Biochemist: The target is a bacterial addiction module toxin of the RelE/StbE family: MKYNVELSDRFKREFKKLDKYTQKIIRSWIDKNLVGTENPRQYGKGLTANRSGQWRYRIGDYRLICQIEDSELIILALSVGHRR

The starting nanobody, numbered sequentially along its chain, is: QVQLVESGGGSVQAGGSLRLSCAASGKTEFINYLGWFRQAPGKEREGVAALQTFDGRTYYADSVKGRFTVSLDNAKNTVYLQMNSLKPEDTALYYCAALESLRPDRLNPSIYDYWGQGTQVTVSA

Predicted structure:
């Protein structure tokens, strides 16, 4: 069963502030590693219990926070930002 | 919202070529795929070609591989479909479509969010 990636409004606002080169890197990483995956938790780390279903991925100097909705097979990109 | 306007359709003899254009406007910054679809009379709409806007990767239906080429002019927000070695079975209404979601089934018409009005391509024997 393969997951799709959807983009939240928050993610879009934060993503838009990044330069074009960084945007390309992040989109390409998502395409390579998350789009159509059968194991969205293969990479990254789960967040605390208070954020059940949320998963953090590291993409170079950037952090991608997603909500993994297993019943819908959706990885919802919630936010993106520099790790520091 | 995204608006898509196709042009370049027409009539041509078998073996000929046509180039379709699709101008995209509106909130295009989050469009991840641009695709060409077609619907012949009495048939379901089918995927022809698609292009990933962020890296230029392309996908083609088997029936058109080697004959059709999809390309994007980022400066003009315009996607093209170069159709060579046309056959009568390529006769159809051709649609441009755009998709915001990131999906593995990029040639599936049912997942696309925005559609143009279509441009007719007719290939005579």
């Amino acid at each position: 069963m393969k997951y799709n990636v959807e983009l939240s409004d928050r993610f879009k606002r934060e993503f838009k502030k990044l330069d074009k080169y960084t945007q390309k890197i992040i989109r390409s990483w998502i395409d390579k590693n998350l789009v159509g995956t059968e194991n969205p938790r293969q990479y990254g780390k789960g967040l605390t219990a208070n954020r059940s279903g949320q998963w953090r991925y590291r993409i170079g100097d950037y952090r991608l926070i997603c909500q993994i909705e297993d019943s819908e097979l959706i990885i919802l990109a919630l936010s993106v930002g520099h790790r520091r | 919202q995204v608006q898509l306007v196709e042009s370049g359709g027409g009539s041509v003899q078998a073996g000929g070529s046509l180039r379709l254009s699709c101008a995209a406007s509106g909130k295009t910054e989050f469009i991840n795929y641009l695709g060409w679809f077609r619907q012949a009379p009495g048939k379901e709409r089918e995927g022809v070609a698609a292009l990933q806007t962020f890296d230029g990767r392309t996908y083609y239906a088997d029936s058109v591989k080697g004959r059709f080429t999809v390309s994007l002019d980022n400066a003009k927000n315009t996607v093209y479909l170069q159709m060579n070695s046309l056959k009568p079975e390529d006769t159809a209404l051709y649609y441009c479509a755009a998709l915001e979601s990131l999906r593995p089934d990029r040639l599936n018409p049912s997942i696309y969010d925005y559609w143009g009005q279509g441009t007719q391509v007719t290939v005579s024997a």

Structural biologist: All the structures and binding effects we discuss are computed predictions, not measurements.

Biochemist: True or false: P104S, in the binder's CDR3, weakens binding.

Structural biologist: False, predicted binding becomes much stronger. Proline rests against target G36, whereas serine makes a backbone hydrogen bond to N4 on a target strand. Proline lacks a backbone NH and restricts the loop, so replacing it probably helps CDR3 align with that strand, although binder L102 loses contact with target V35. This variant becomes the parent, the design we build on.

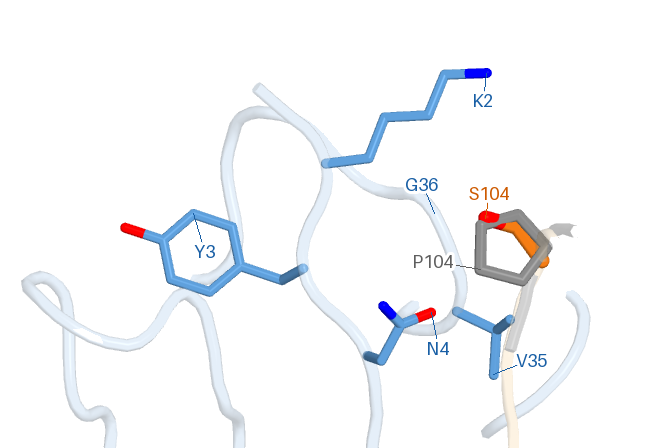
P104S near target N4 and G36, with the old side chain gray, the new one orange and target residues blue. Here and below, any dashes link polar atoms that lie close in one sampled model; some don't hold up in repeat predictions, and the text doesn't count them.

Biochemist: Where does R103Y, next door, stand relative to the parent?

Structural biologist: Ahead in predicted binding. Both side chains lie against target N4, and tyrosine adds a hydrogen bond to E6 on the same strand. That bond may contribute, though this step cannot show that it is needed. R103Y is carried forward.

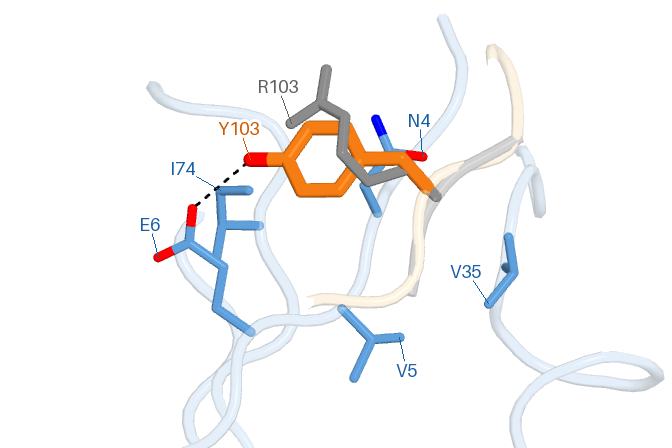
R103Y beside target N4 and E6.

Biochemist: How would S104R change engagement with the target?

Structural biologist: It is predicted to weaken it. Arginine keeps the backbone bond to target N4 and also touches G36, as proline did. The extra contact brings no benefit, suggesting that this spot suits a small residue. Serine stays.

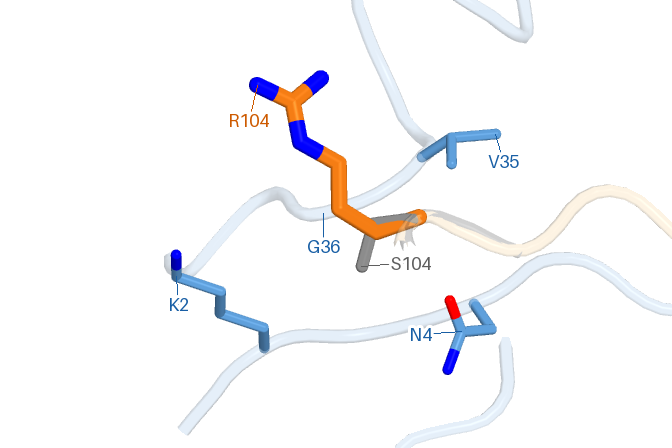
S104R near target N4 and G36.

Biochemist: True or false: with F54G, in CDR2, the binder no longer binds as well as the parent.

Structural biologist: True, predicted binding is far poorer. The phenylalanine covers R27, S28 and D31 on a target helix. Glycine has no side chain to do that, and the variant cannot be placed reliably on the target. The ring looks like an anchor, and it stays.

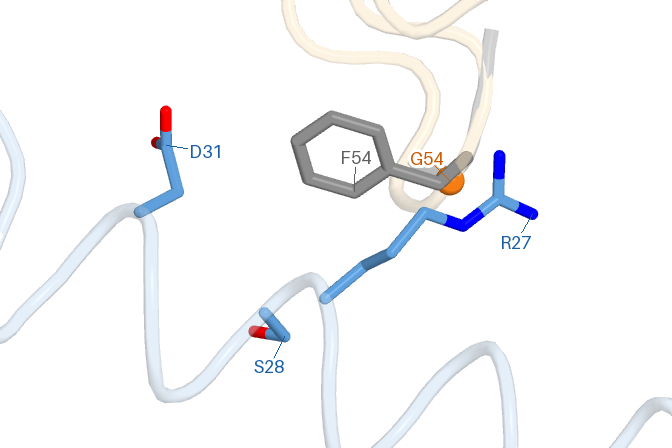
F54G beside target R27, S28 and D31.

Biochemist: Your verdict on L102D with Y103T: tighter, looser or the same?

Structural biologist: Much looser in the prediction, so neither is kept. In the parent, L102 pairs its backbone with target V5 and leans on I30, while Y103 meets N4 and E6. The variant has no dependable binding geometry. A carboxylate beside hydrophobic I30 is plausibly costly, but the two mutations cannot be judged separately here.

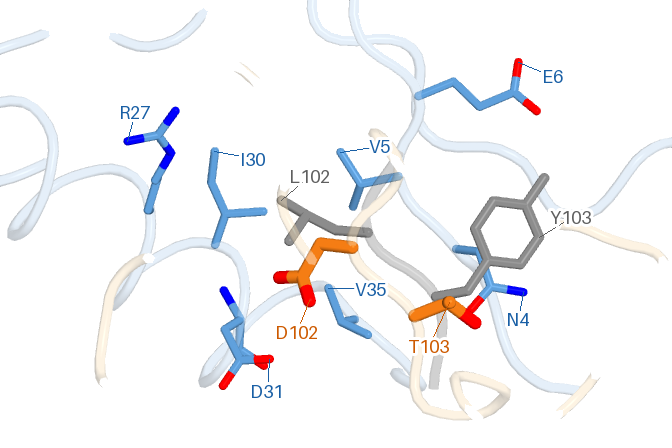
L102D and Y103T, laid onto the parent's pose, near target N4, V5, E6 and I30.

Biochemist: If the binder carried Y103V, would binding get stronger?

Structural biologist: No, it is expected to stay about the same. Valine still touches target N4 but gives up the hydrogen bond to E6, so that bond appears dispensable. The parent keeps tyrosine.

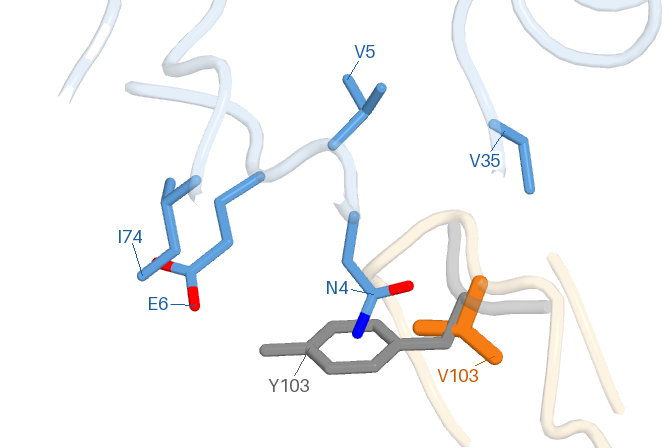
Y103V beside target N4 and E6.

Biochemist: True or false: Y103I makes it a weaker binder.

Structural biologist: True, and the predicted loss is large. Isoleucine keeps the contact with target N4 and loses the bond to E6, just as valine does, so the contacts do not explain the difference. Tyrosine remains.

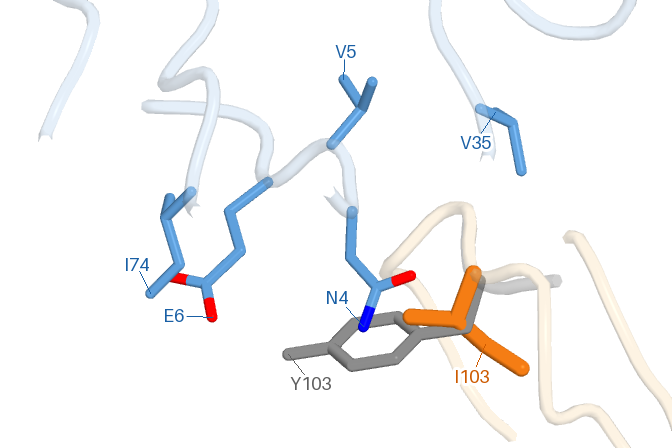
Y103I beside target N4 and E6.

Biochemist: Where does F54Y combined with L102R stand against the parent?

Structural biologist: Far behind in predicted binding, and both are dropped. No trustworthy arrangement emerges to replace the contacts of F54 with the target helix, or of L102 with V5 and I30. I suspect the charge introduced at a hydrophobic site, but this step alone cannot assign blame.

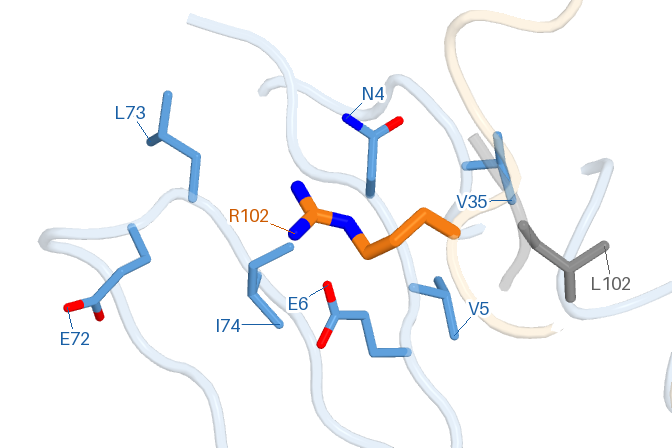
L102R, laid onto the parent's pose, near target V5, E6 and V35.

Biochemist: How would L102Y affect engagement?

Structural biologist: It leaves modelled engagement essentially unchanged. Tyrosine preserves the backbone pairing with target V5 and the contact with I30. Its ring also lies against V5, L7, R27 and V35, and it hydrogen-bonds to R27. There is evidently room for a ring, yet the added contacts yield no net gain, so leucine stays for this step.

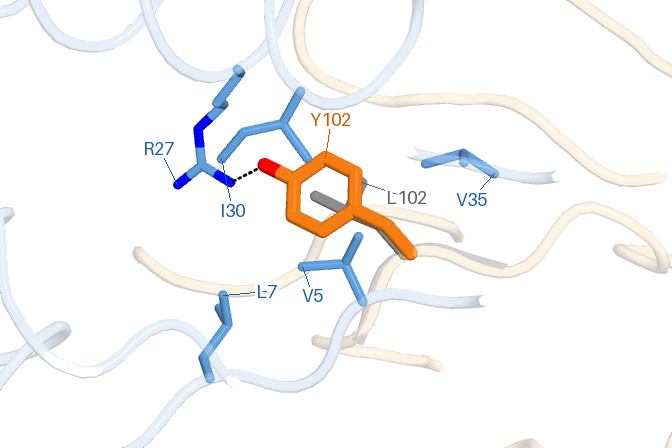
L102Y among target V5, L7, R27, I30 and V35.

Biochemist: True or false: with L102F, binding falls short of the parent's.

Structural biologist: False, it is predicted to bind better. Phenylalanine keeps the backbone pairing and, where leucine leans only on I30, fills the space among target V5, L7, R27, I30 and V35. Tyrosine reaches the same residues, so I infer that this largely hydrophobic pocket rewards the ring, while the cost of burying a hydroxyl cancels the benefit. L102F joins the parent.

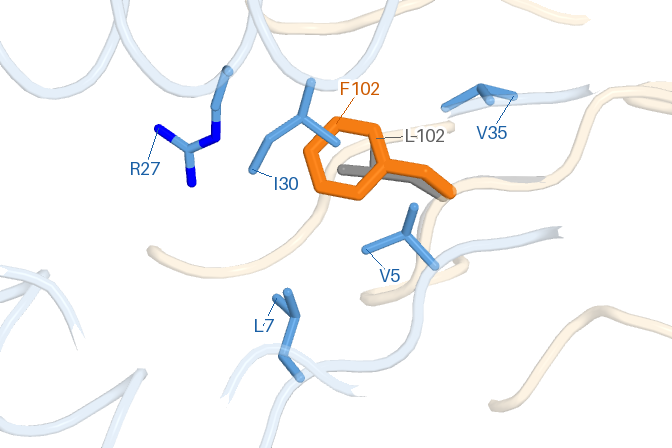
L102F among target V5, L7, R27, I30 and V35.

Biochemist: Tighter, looser or the same for S101L, also in CDR3?

Structural biologist: Much looser, by prediction. Serine hydrogen-bonds to target E6, whereas leucine can only rest against it, and binder Y103 loses its hold on E6 too. New contacts from binder Y33 and F102 to target D31 do not compensate. A bulky nonpolar group probably sits poorly beside that carboxylate, so serine stays.

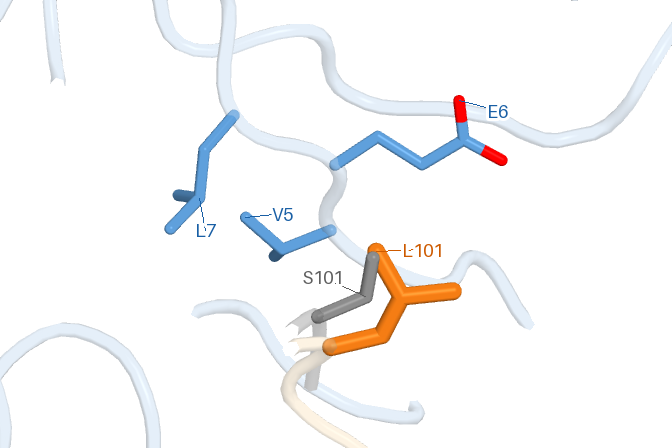
S101L beside target V5, E6 and L7.

Biochemist: Would F54S make binding stronger?

Structural biologist: No, it is expected to weaken sharply. Serine still touches target R27 and hydrogen-bonds to D31, but no longer reaches S28. Binder Y33, Q52 and F102 gain contacts with D31, and binder D55 is no longer close to that like charge. Even so, these apparently cannot replace the ring's broad coverage of the helix. We keep phenylalanine.

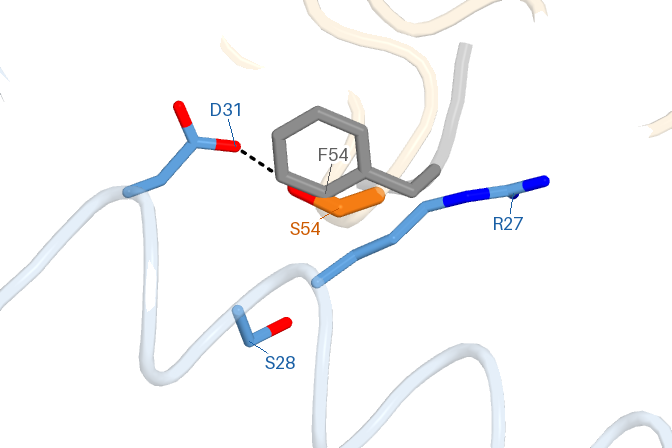
F54S beside target R27, S28 and D31.

Biochemist: True or false: R106P, in CDR3, weakens binding.

Structural biologist: True, the model has it weaker. Arginine forms a salt bridge with target D31, while proline makes no lasting contact with the target. Binder Q52 gains a hydrogen bond to D31, but F54 slips off S28. The lost charge pair is the likely cost, perhaps with a change in loop shape. Arginine stays.

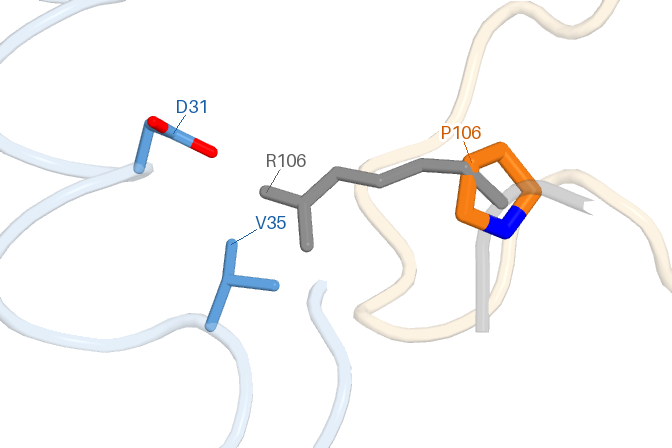
R106P near target D31 and V35.

Biochemist: Where does F30Y, in CDR1, stand relative to the parent?

Structural biologist: About level in predicted binding. Phenylalanine lies against K12, F15 and K16 on another target helix. Tyrosine keeps both lysines and trades the F15 contact for a hydrogen bond to the backbone of K12. The exchange seems even, and the parent is unchanged.

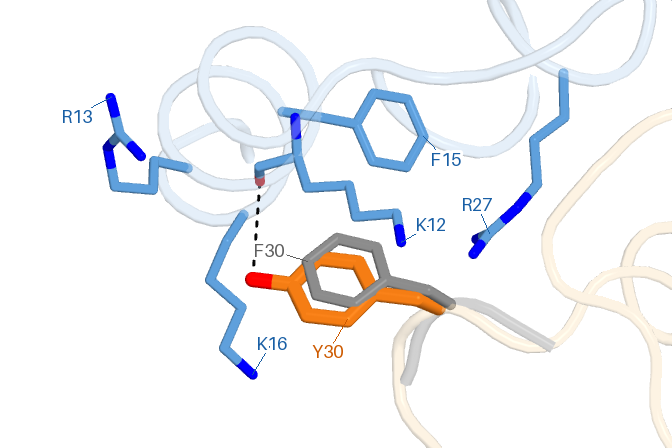
F30Y beside target K12, F15 and K16.

Biochemist: What would F30L and N32S together, both in CDR1, do to engagement?

Structural biologist: They are predicted to strengthen it. Leucine keeps target K12 and K16, lets go of F15 and adds a backbone hydrogen bond to target R27. Serine hydrogen-bonds to R27 as asparagine does. The smaller side chains may let the loop settle better, even though binder K27 now approaches the like charge of target K16. Neither mutation can take the credit alone, and both are carried forward.

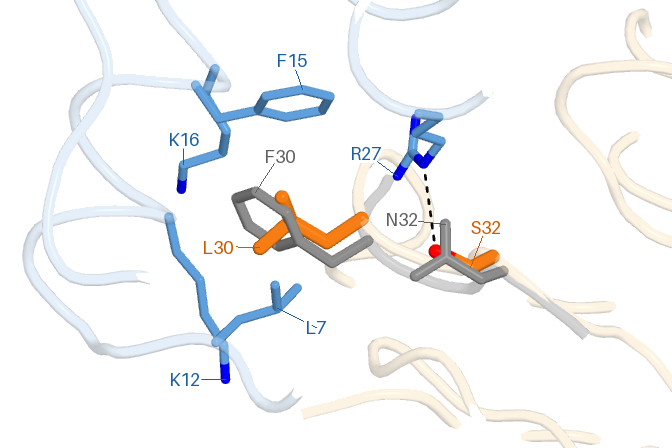
F30L and N32S near target K12, F15, K16 and R27.

Biochemist: True or false: with F54Y alone, the binder no longer matches the parent.

Structural biologist: False, its predicted binding is about as good. Tyrosine covers target R27, S28 and D31 as phenylalanine does, and both it and binder Q52 gain hydrogen bonds to D31. The ring seems to be what matters, and phenylalanine stays. This also points to L102R as the trouble in the earlier pair, though the parent has since changed.

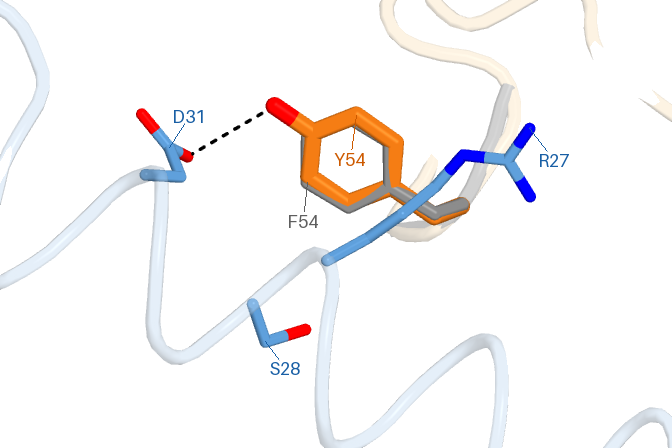
F54Y beside target R27, S28 and D31.

Biochemist: Your verdict on S101G: tighter, looser or the same?

Structural biologist: Looser in the prediction. Glycine loses serine's hydrogen bond and contact with target E6 and only grazes V5 and L7, while binder L30 picks up target F15. Since leucine and glycine both lose ground here, the small hydroxyl side chain probably matters. Serine is retained.

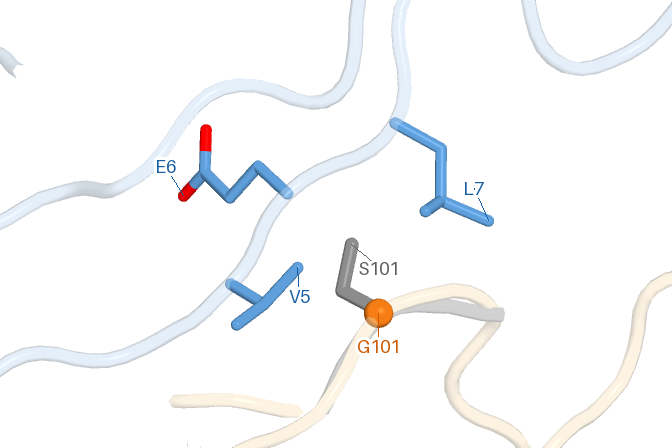
S101G beside target V5, E6 and L7.

Biochemist: Which design is best overall?

Structural biologist: The one carrying F30L, N32S, L102F, R103Y and P104S. It is predicted to bind far better than the start, with a confidently modelled interface. Its sequence is: QVQLVESGGGSVQAGGSLRLSCAASGKTELISYLGWFRQAPGKEREGVAALQTFDGRTYYADSVKGRFTVSLDNAKNTVYLQMNSLKPEDTALYYCAALESFYSDRLNPSIYDYWGQGTQVTVSA

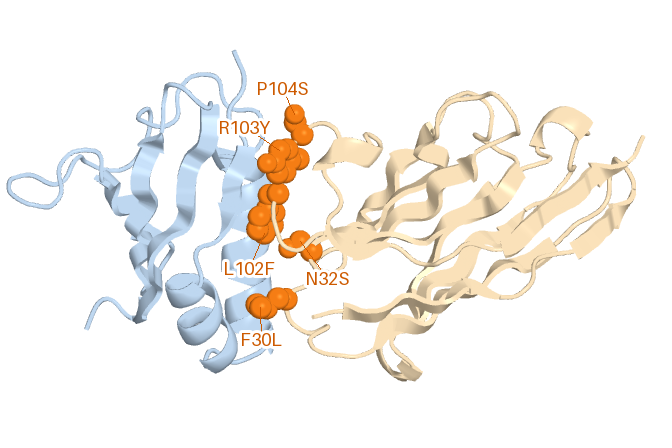
The final complex, with the target pale blue, the binder pale orange and side chains that differ from the start as orange spheres.

Biochemist: What does this target want from a binder?

Structural biologist: The predictions favor a CDR3 that runs along the target's strand, with backbone hydrogen bonds from binder position 102 to V5 and from 104 to N4. They favor phenylalanine at 102 for the hydrophobic pocket, serine at 101 for target E6, and a small serine at 104. Position 103 takes tyrosine or valine about equally well.

On the target's helices, they favor an aromatic ring at binder position 54 and arginine at 106 opposite target D31. In CDR1 they favor L30 and S32 as a pair, meeting target K12, K16 and R27. Binder E29 and E100 also meet those lysines, but their importance is untested.

They argue against shrinking 54, leucine or glycine at 101, isoleucine at 103, proline or arginine at 104, proline at 106 and, less certainly, charge at 102. Extra hydrogen bonds alone are no guarantee, since tyrosines at 30, 54 and 102 each add one without a predicted gain.